Interviewer: The target is the Replication initiator A N-terminal domain-containing protein from Lachnospiraceae.

Target sequence: MMDYFYNTQAEQFASVEIPKELLTGKSFSSLSASAKMLYAVLLDRMREAKRHNWYDEENRVYIIYPLRKLEEDISFSRHTIIDCMNELEEFGLIYKLQAKGKPSKIYVKNFNRRRMFQLIG

Starting minibinder: MPYFRVSRKSFQQFVELLKVGGNDVDLLEVFEFIRETRENDSDEEADKIIDAYAARQLRKLKAKKAAQ

Computed backbone of the complex, before any changes:
Amino acid sequence: MMDYFYNTQAEQFASVEIPKELLTGKSFSSLSASAKMLYAVLLDRMREAKRHNWYDEENRVYIIYPLRKLEEDISFSRHTIIDCMNELEEFGLIYKLQAKGKPSKIYVKNFNRRRMFQLIG
Amino acid sequence: MPYFRVSRKSFQQFVELLKVGGNDVDLLEVFEFIRETRENDSDEEADKIIDAYAARQLRKLKAKKAAQ
């Protein structure tokens, strides 16, 4: 089970990072290589969260990433990005929250399962 | 380490490699090379080795495509 990034957890990313579980885990074997690379781009964008104050009322980190800027940053076609976003959401690696008249908030899920045990214990 | 780490330069080269090579790119083989390099070298040296690797793979693929 994946969890959200909270508070300063997103600031730990100083470079482009790809979770090992995405590449080696059987749960993600059907996730496309393009989707795995897109996930890494979304993680990298989270470095900007402090500067843009991308924190909701529960201090969960989200990002705002317009499709045009994604096309520029990863150099995939618009169609490919949309398909990859759908894959990531189906796998539970992101959650998109749409608000009327506002850009979608994208929550990138954290592979750290330790939060679940820390909250219980 | 729960992550493979790459410089932004290397990441862009791997994205380009995937766009150029499609099915010819073995993404798992690429990231296993990254993992092994990070295990065997300091982060500073691993960055240099991985950057050179990424550039080499892209040049090879582009040369292969041009020869077709």

Designer: The structures and binding effects described here may be plausible, but all are computed, not measured.

Interviewer: What does Y3E do in the binder's strand?

Designer: It is predicted to weaken binding. Y3 lies against target E17, I18 and P19, whereas the glutamate design cannot be placed reliably. Losing the ring probably removes useful contact surface.

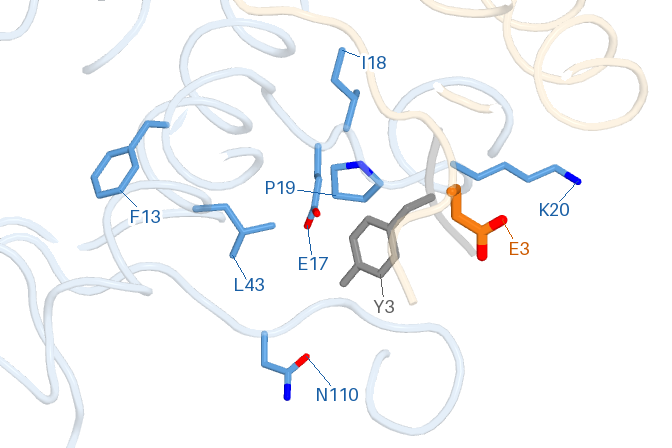
Y3E near target E17, I18 and P19, with the old side chain gray, the new one orange and target residues blue. These views use one predicted model apiece and draw its polar contacts as dashes; only those that persist from model to model count as bonds in the text.

Interviewer: And V6I, along the same strand?

Designer: It scores level with the start, which remains the running best. The backbone hydrogen bond to target V16 survives, but side-chain contact with V16 goes, as does that between binder L28 and target L23.

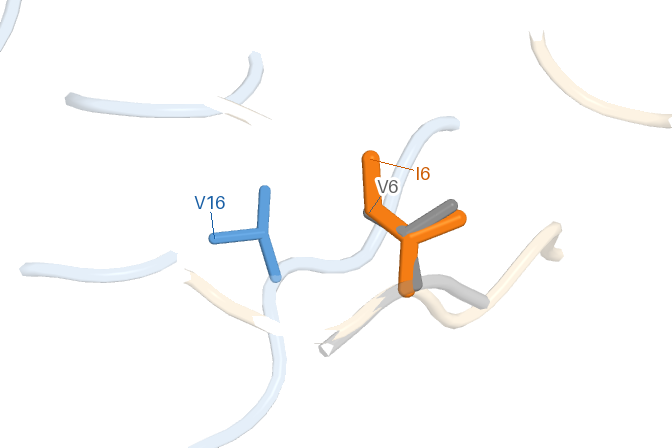
V6I beside target V16.

Interviewer: What about Q12Y in the first helix?

Designer: The predicted effect is neutral, so Q12 stays. A hydrogen bond to the backbone of target D73 gives way to one with target D44. Binder V15, K19 and L28 each lose an interaction, which may offset any gain.

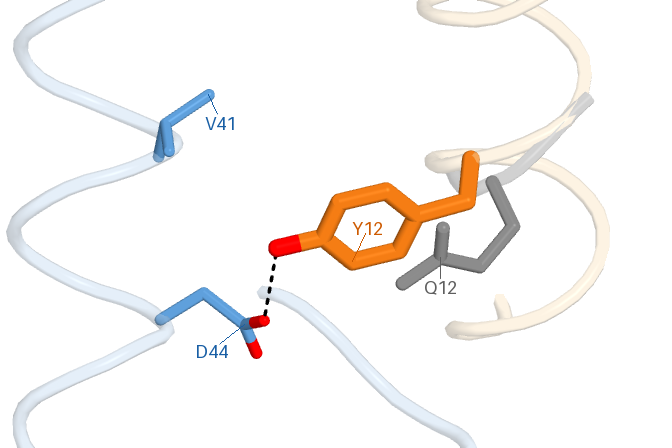
Q12Y with target V41 and D44, the old binder overlaid on the new pose.

Interviewer: How does L28F fare in the second helix?

Designer: It scores below the running best. L28 rests against target L23, and with phenylalanine the binding arrangement becomes uncertain. Both are hydrophobic, so the ring's bulk or shape may be the problem.

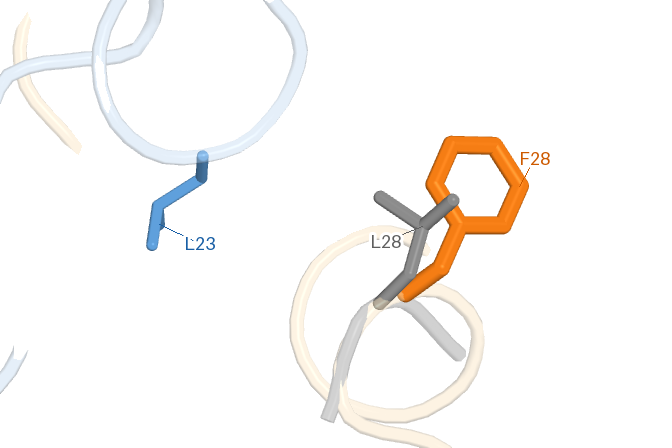
L28F beside target L23.

Interviewer: And E32S, a turn further along?

Designer: That is expected to reduce affinity. E32 has no consistent partner on the target, and the serine design yields no dependable complex, so the contacts do not explain the drop.

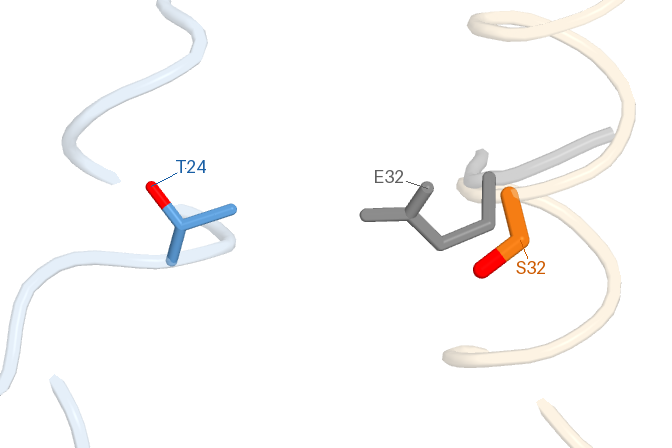
E32S near target T24, the variant overlaid on the earlier design's pose.

Interviewer: Back on the strand, what does F4M do?

Designer: The predicted effect is negative. F4 pairs its backbone with target I18 and sets its ring against target K20 and L23. The methionine design's placement is uncertain; a flexible chain may fill that space less well than a flat ring.

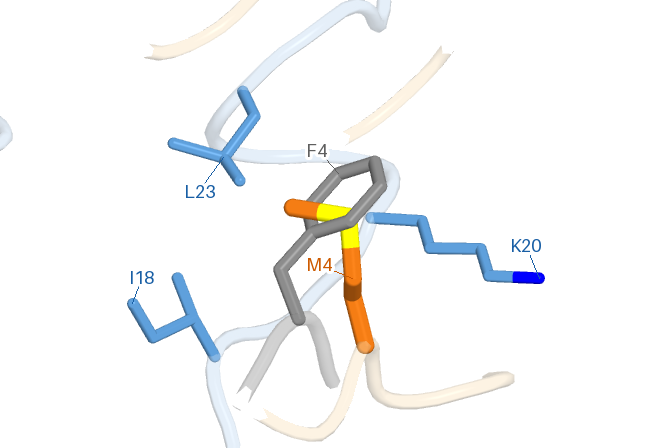
F4M among target I18, K20 and L23.

Interviewer: And F4G at the same position?

Designer: It scores far below the running best, again without a reliable binding arrangement. Glycine leaves no side chain to meet target K20 and L23, and its flexibility may also loosen the strand.

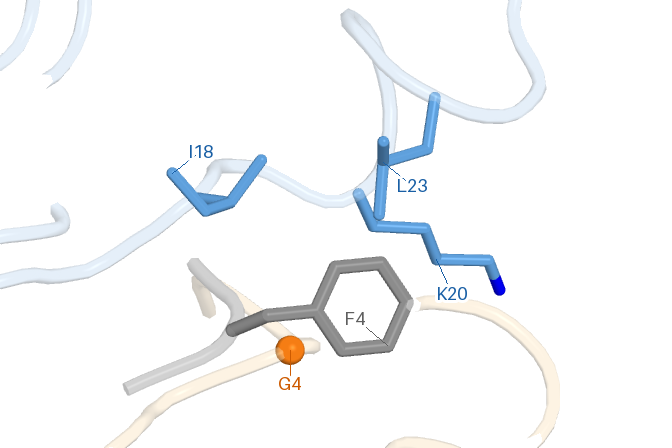
F4G with target I18, K20 and L23.

Interviewer: What happens with Y3K?

Designer: It is predicted to be damaging. Lysine might seem a match for target E17, but the modelled complex is too uncertain to show such a pairing. With both charges disfavored here, tyrosine's broad ring is probably what matters.

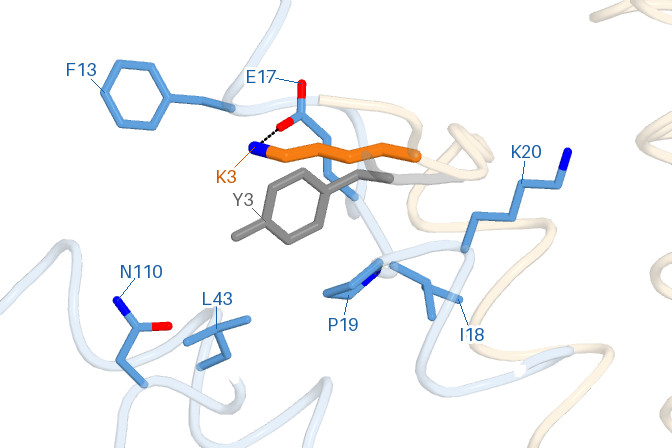
Y3K near target E17, I18 and P19.

Interviewer: What about L18V in the first helix?

Designer: It is predicted to strengthen binding greatly, and this design becomes the running best. Leucine contacts target A33, while valine meets both A33 and S34. Binder N23 gains a hydrogen bond to the A33 backbone, and binder L27 and L28 reach target K36 and T24, respectively. The shorter side chain may let both helices settle closer.

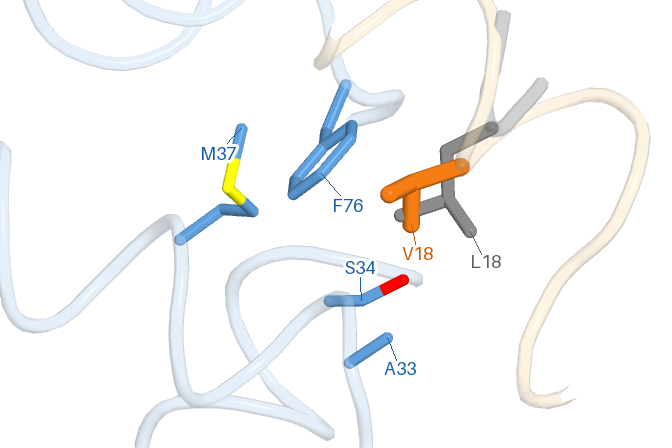
L18V among target A33, S34, M37 and F76.

Interviewer: With V18 carried forward, how does F4W do?

Designer: It scores below the running best. Tryptophan keeps the backbone bond to target I18 and the contacts with K20 and L23, and binder R35 no longer sits near the like-charged K20. None of that explains the loss, though the variants together suggest that phenylalanine's size and shape fit best.

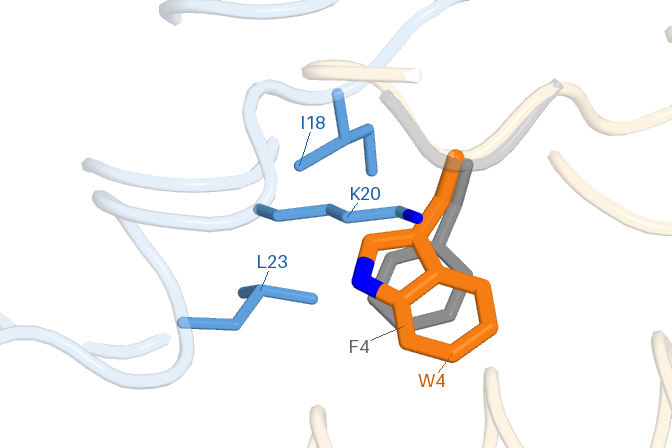
F4W beside target I18, K20 and L23.

Interviewer: And Q12K?

Designer: Predicted binding is essentially unchanged, and the mutation is not kept. Lysine gives up the bond to the target D73 backbone without finding a lasting partner, while binder R8 gains one to the backbone of the target's own Q12. As with tyrosine, the D73 bond looks dispensable.

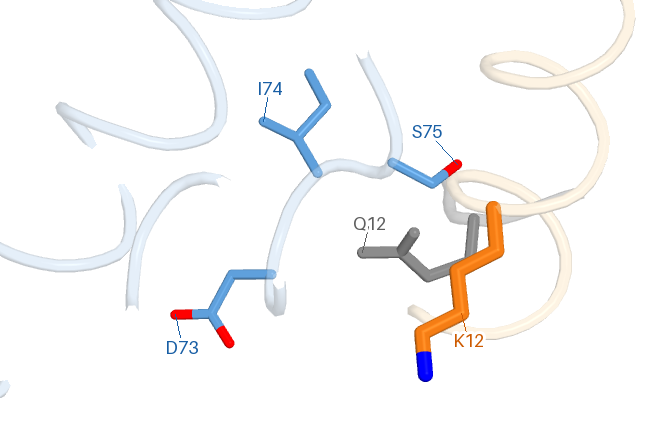
Q12K near target D73, I74 and S75.

Interviewer: What does F31V do in the second helix?

Designer: It is expected to reduce affinity sharply. F31 spans target I18, L23 and M37, but valine reaches only L23. Although binder V15 picks up M37, binder N23 loses its hydrogen bond and L27 loses contact with target L23 and K36. Valine seems too small to cover this hydrophobic patch.

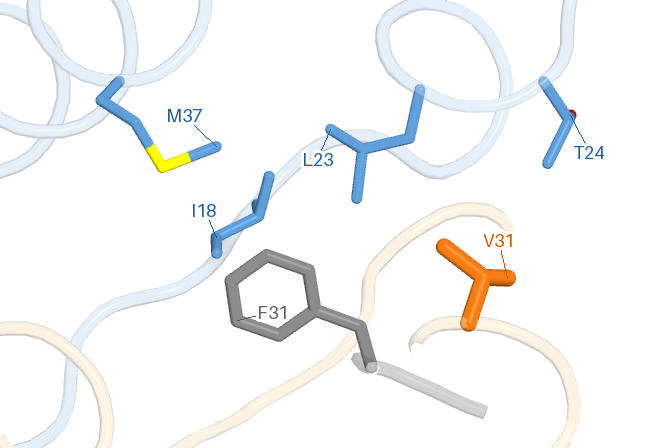
F31V among target I18, L23, T24 and M37.

Interviewer: How about F14I in the first helix?

Designer: This design scores above the running best and replaces it. Phenylalanine only grazes target M37, whereas isoleucine sits firmly against it. The branched side chain apparently fits the methionine better, even as binder Q12 loses its bond to target D73.

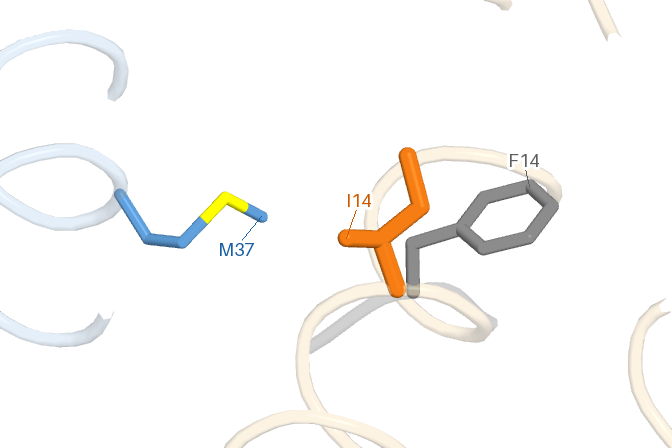
F14I beside target M37.

Interviewer: With I14 and V18 in place, what does D43N do in the third helix?

Designer: It scores about the same and is not carried forward. Neither side chain engages the target consistently, which may be why removing the charge matters little. Binder Q12 regains its bond to target D73 without evident benefit.

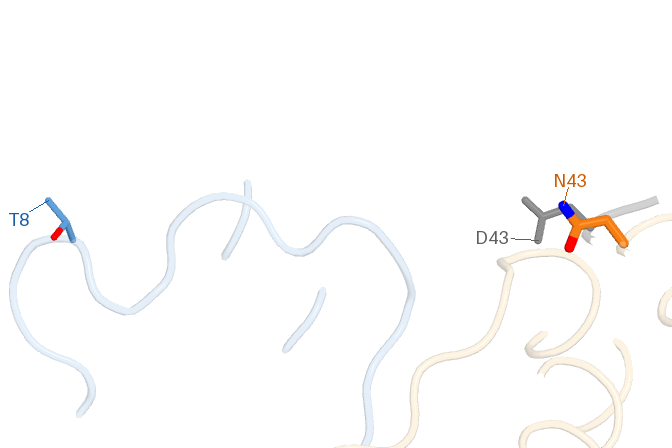
D43N with target T8.

Interviewer: And P2G, in the loop before the strand?

Designer: It is predicted to be tolerated, with no gain, so P2 stays. Glycine preserves the backbone hydrogen bond with target K20, which needs no proline ring. Binder M1 loses its bond to K20, while binder R8 loses both its contact with target V16 and a potentially repulsive approach to target R47.

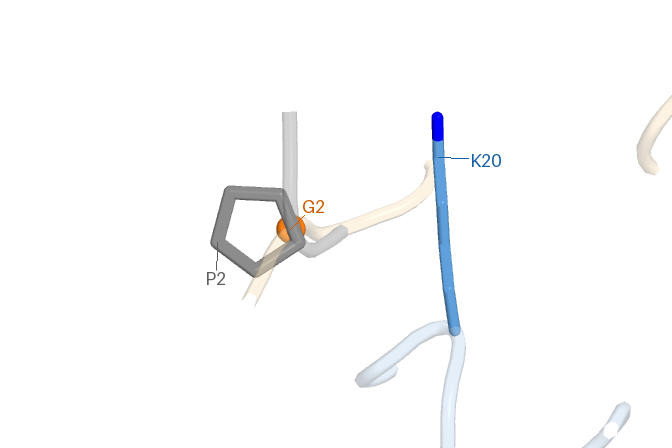
P2G beside target K20.

Interviewer: What about N23D, between the first two helices?

Designer: The predicted effect is neutral, and the running best stands. Like asparagine, aspartate touches target S32 and hydrogen-bonds to the A33 backbone. Their similar shapes and shared ability to accept a hydrogen bond probably make them interchangeable.

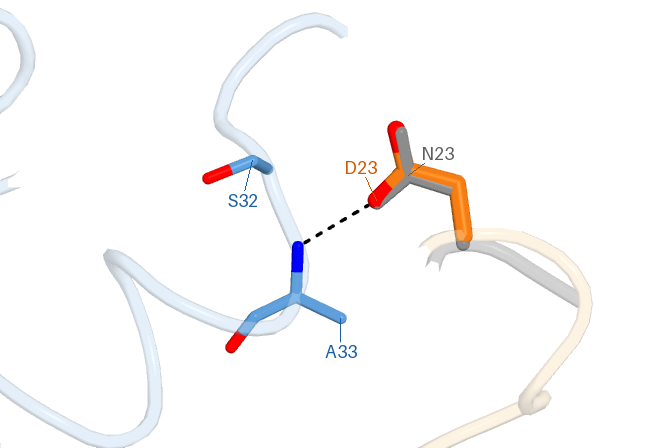
N23D near target S32 and A33.

Interviewer: How does L27A fare in the second helix?

Designer: It is predicted to weaken binding greatly. Leucine nestles among target L23, A33, K36 and M37, while alanine only brushes L23 and M37. Binder V15 and V18 gain contact with M37, but binder K19 loses contact with target S75 and F76, and binder N23 with target S32. Removing leucine's bulk likely leaves a gap that its neighbors cannot fill.

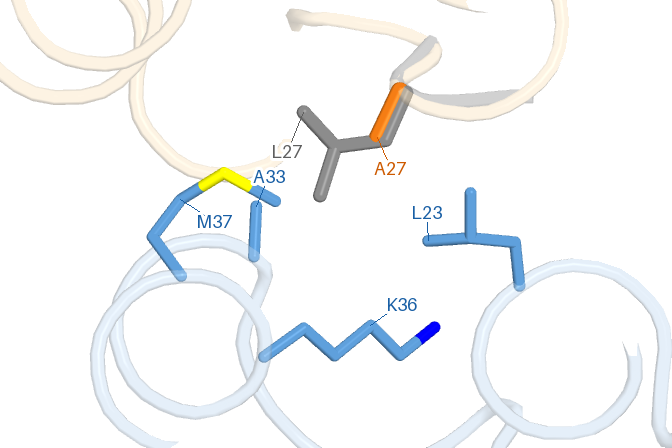
L27A among target L23, A33, K36 and M37.

Interviewer: And S7T, in the loop after the strand?

Designer: No change in affinity is expected, so S7 stays. Serine just skims target S15, and threonine makes no persistent contact, suggesting that this side chain contributes little.

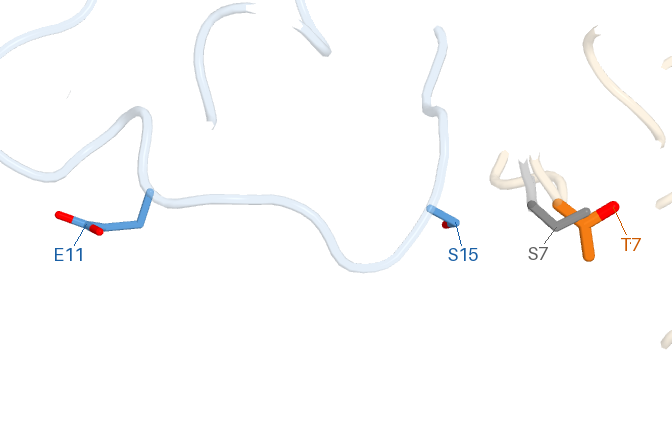
S7T near target E11 and S15.

Interviewer: Which design is best overall?

Designer: The one combining F14I and L18V, which scores far above the start and has a confidently predicted interface.

Its sequence: MPYFRVSRKSFQQIVELVKVGGNDVDLLEVFEFIRETRENDSDEEADKIIDAYAARQLRKLKAKKAAQ

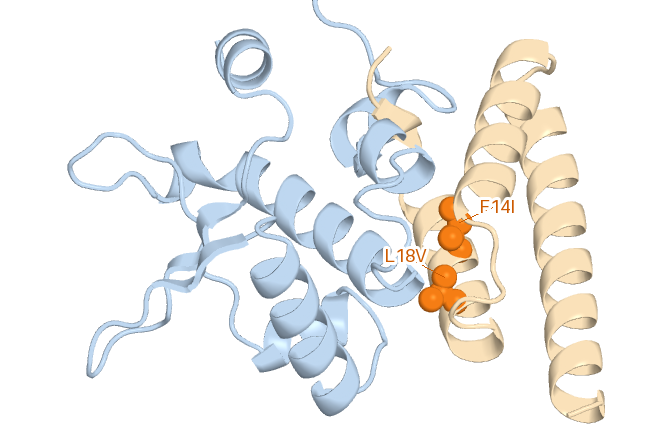
The whole final complex, with the target pale blue, the binder pale orange and side chains that differ from the start as orange spheres.

Interviewer: What does this target want from a binder?

Designer: The predictions favor a strand whose backbone pairs with target V16 and I18, with tyrosine at binder position 3 and phenylalanine at 4. Beside it, they favor substantial hydrophobic side chains, binder L27, L28 and F31, over the patch formed by target I18, L23 and M37. In the first helix, more compact branched residues are preferred: isoleucine at 14 against target M37, and valine at 18 against target A33, S34 and F76.

The modelled interface also includes hydrophobic contacts from binder F11 and V15, and salt bridges from binder R5 and R8 to target E17 and D44, though no mutation tests these positions. Binder positions 2, 6, 7, 12, 23 and 43 tolerate the substitutions tried. The predictions argue against a charge at 3, replacing phenylalanine at 4, shrinking 27 or 31, phenylalanine at 28 and, for unclear reasons, serine at 32.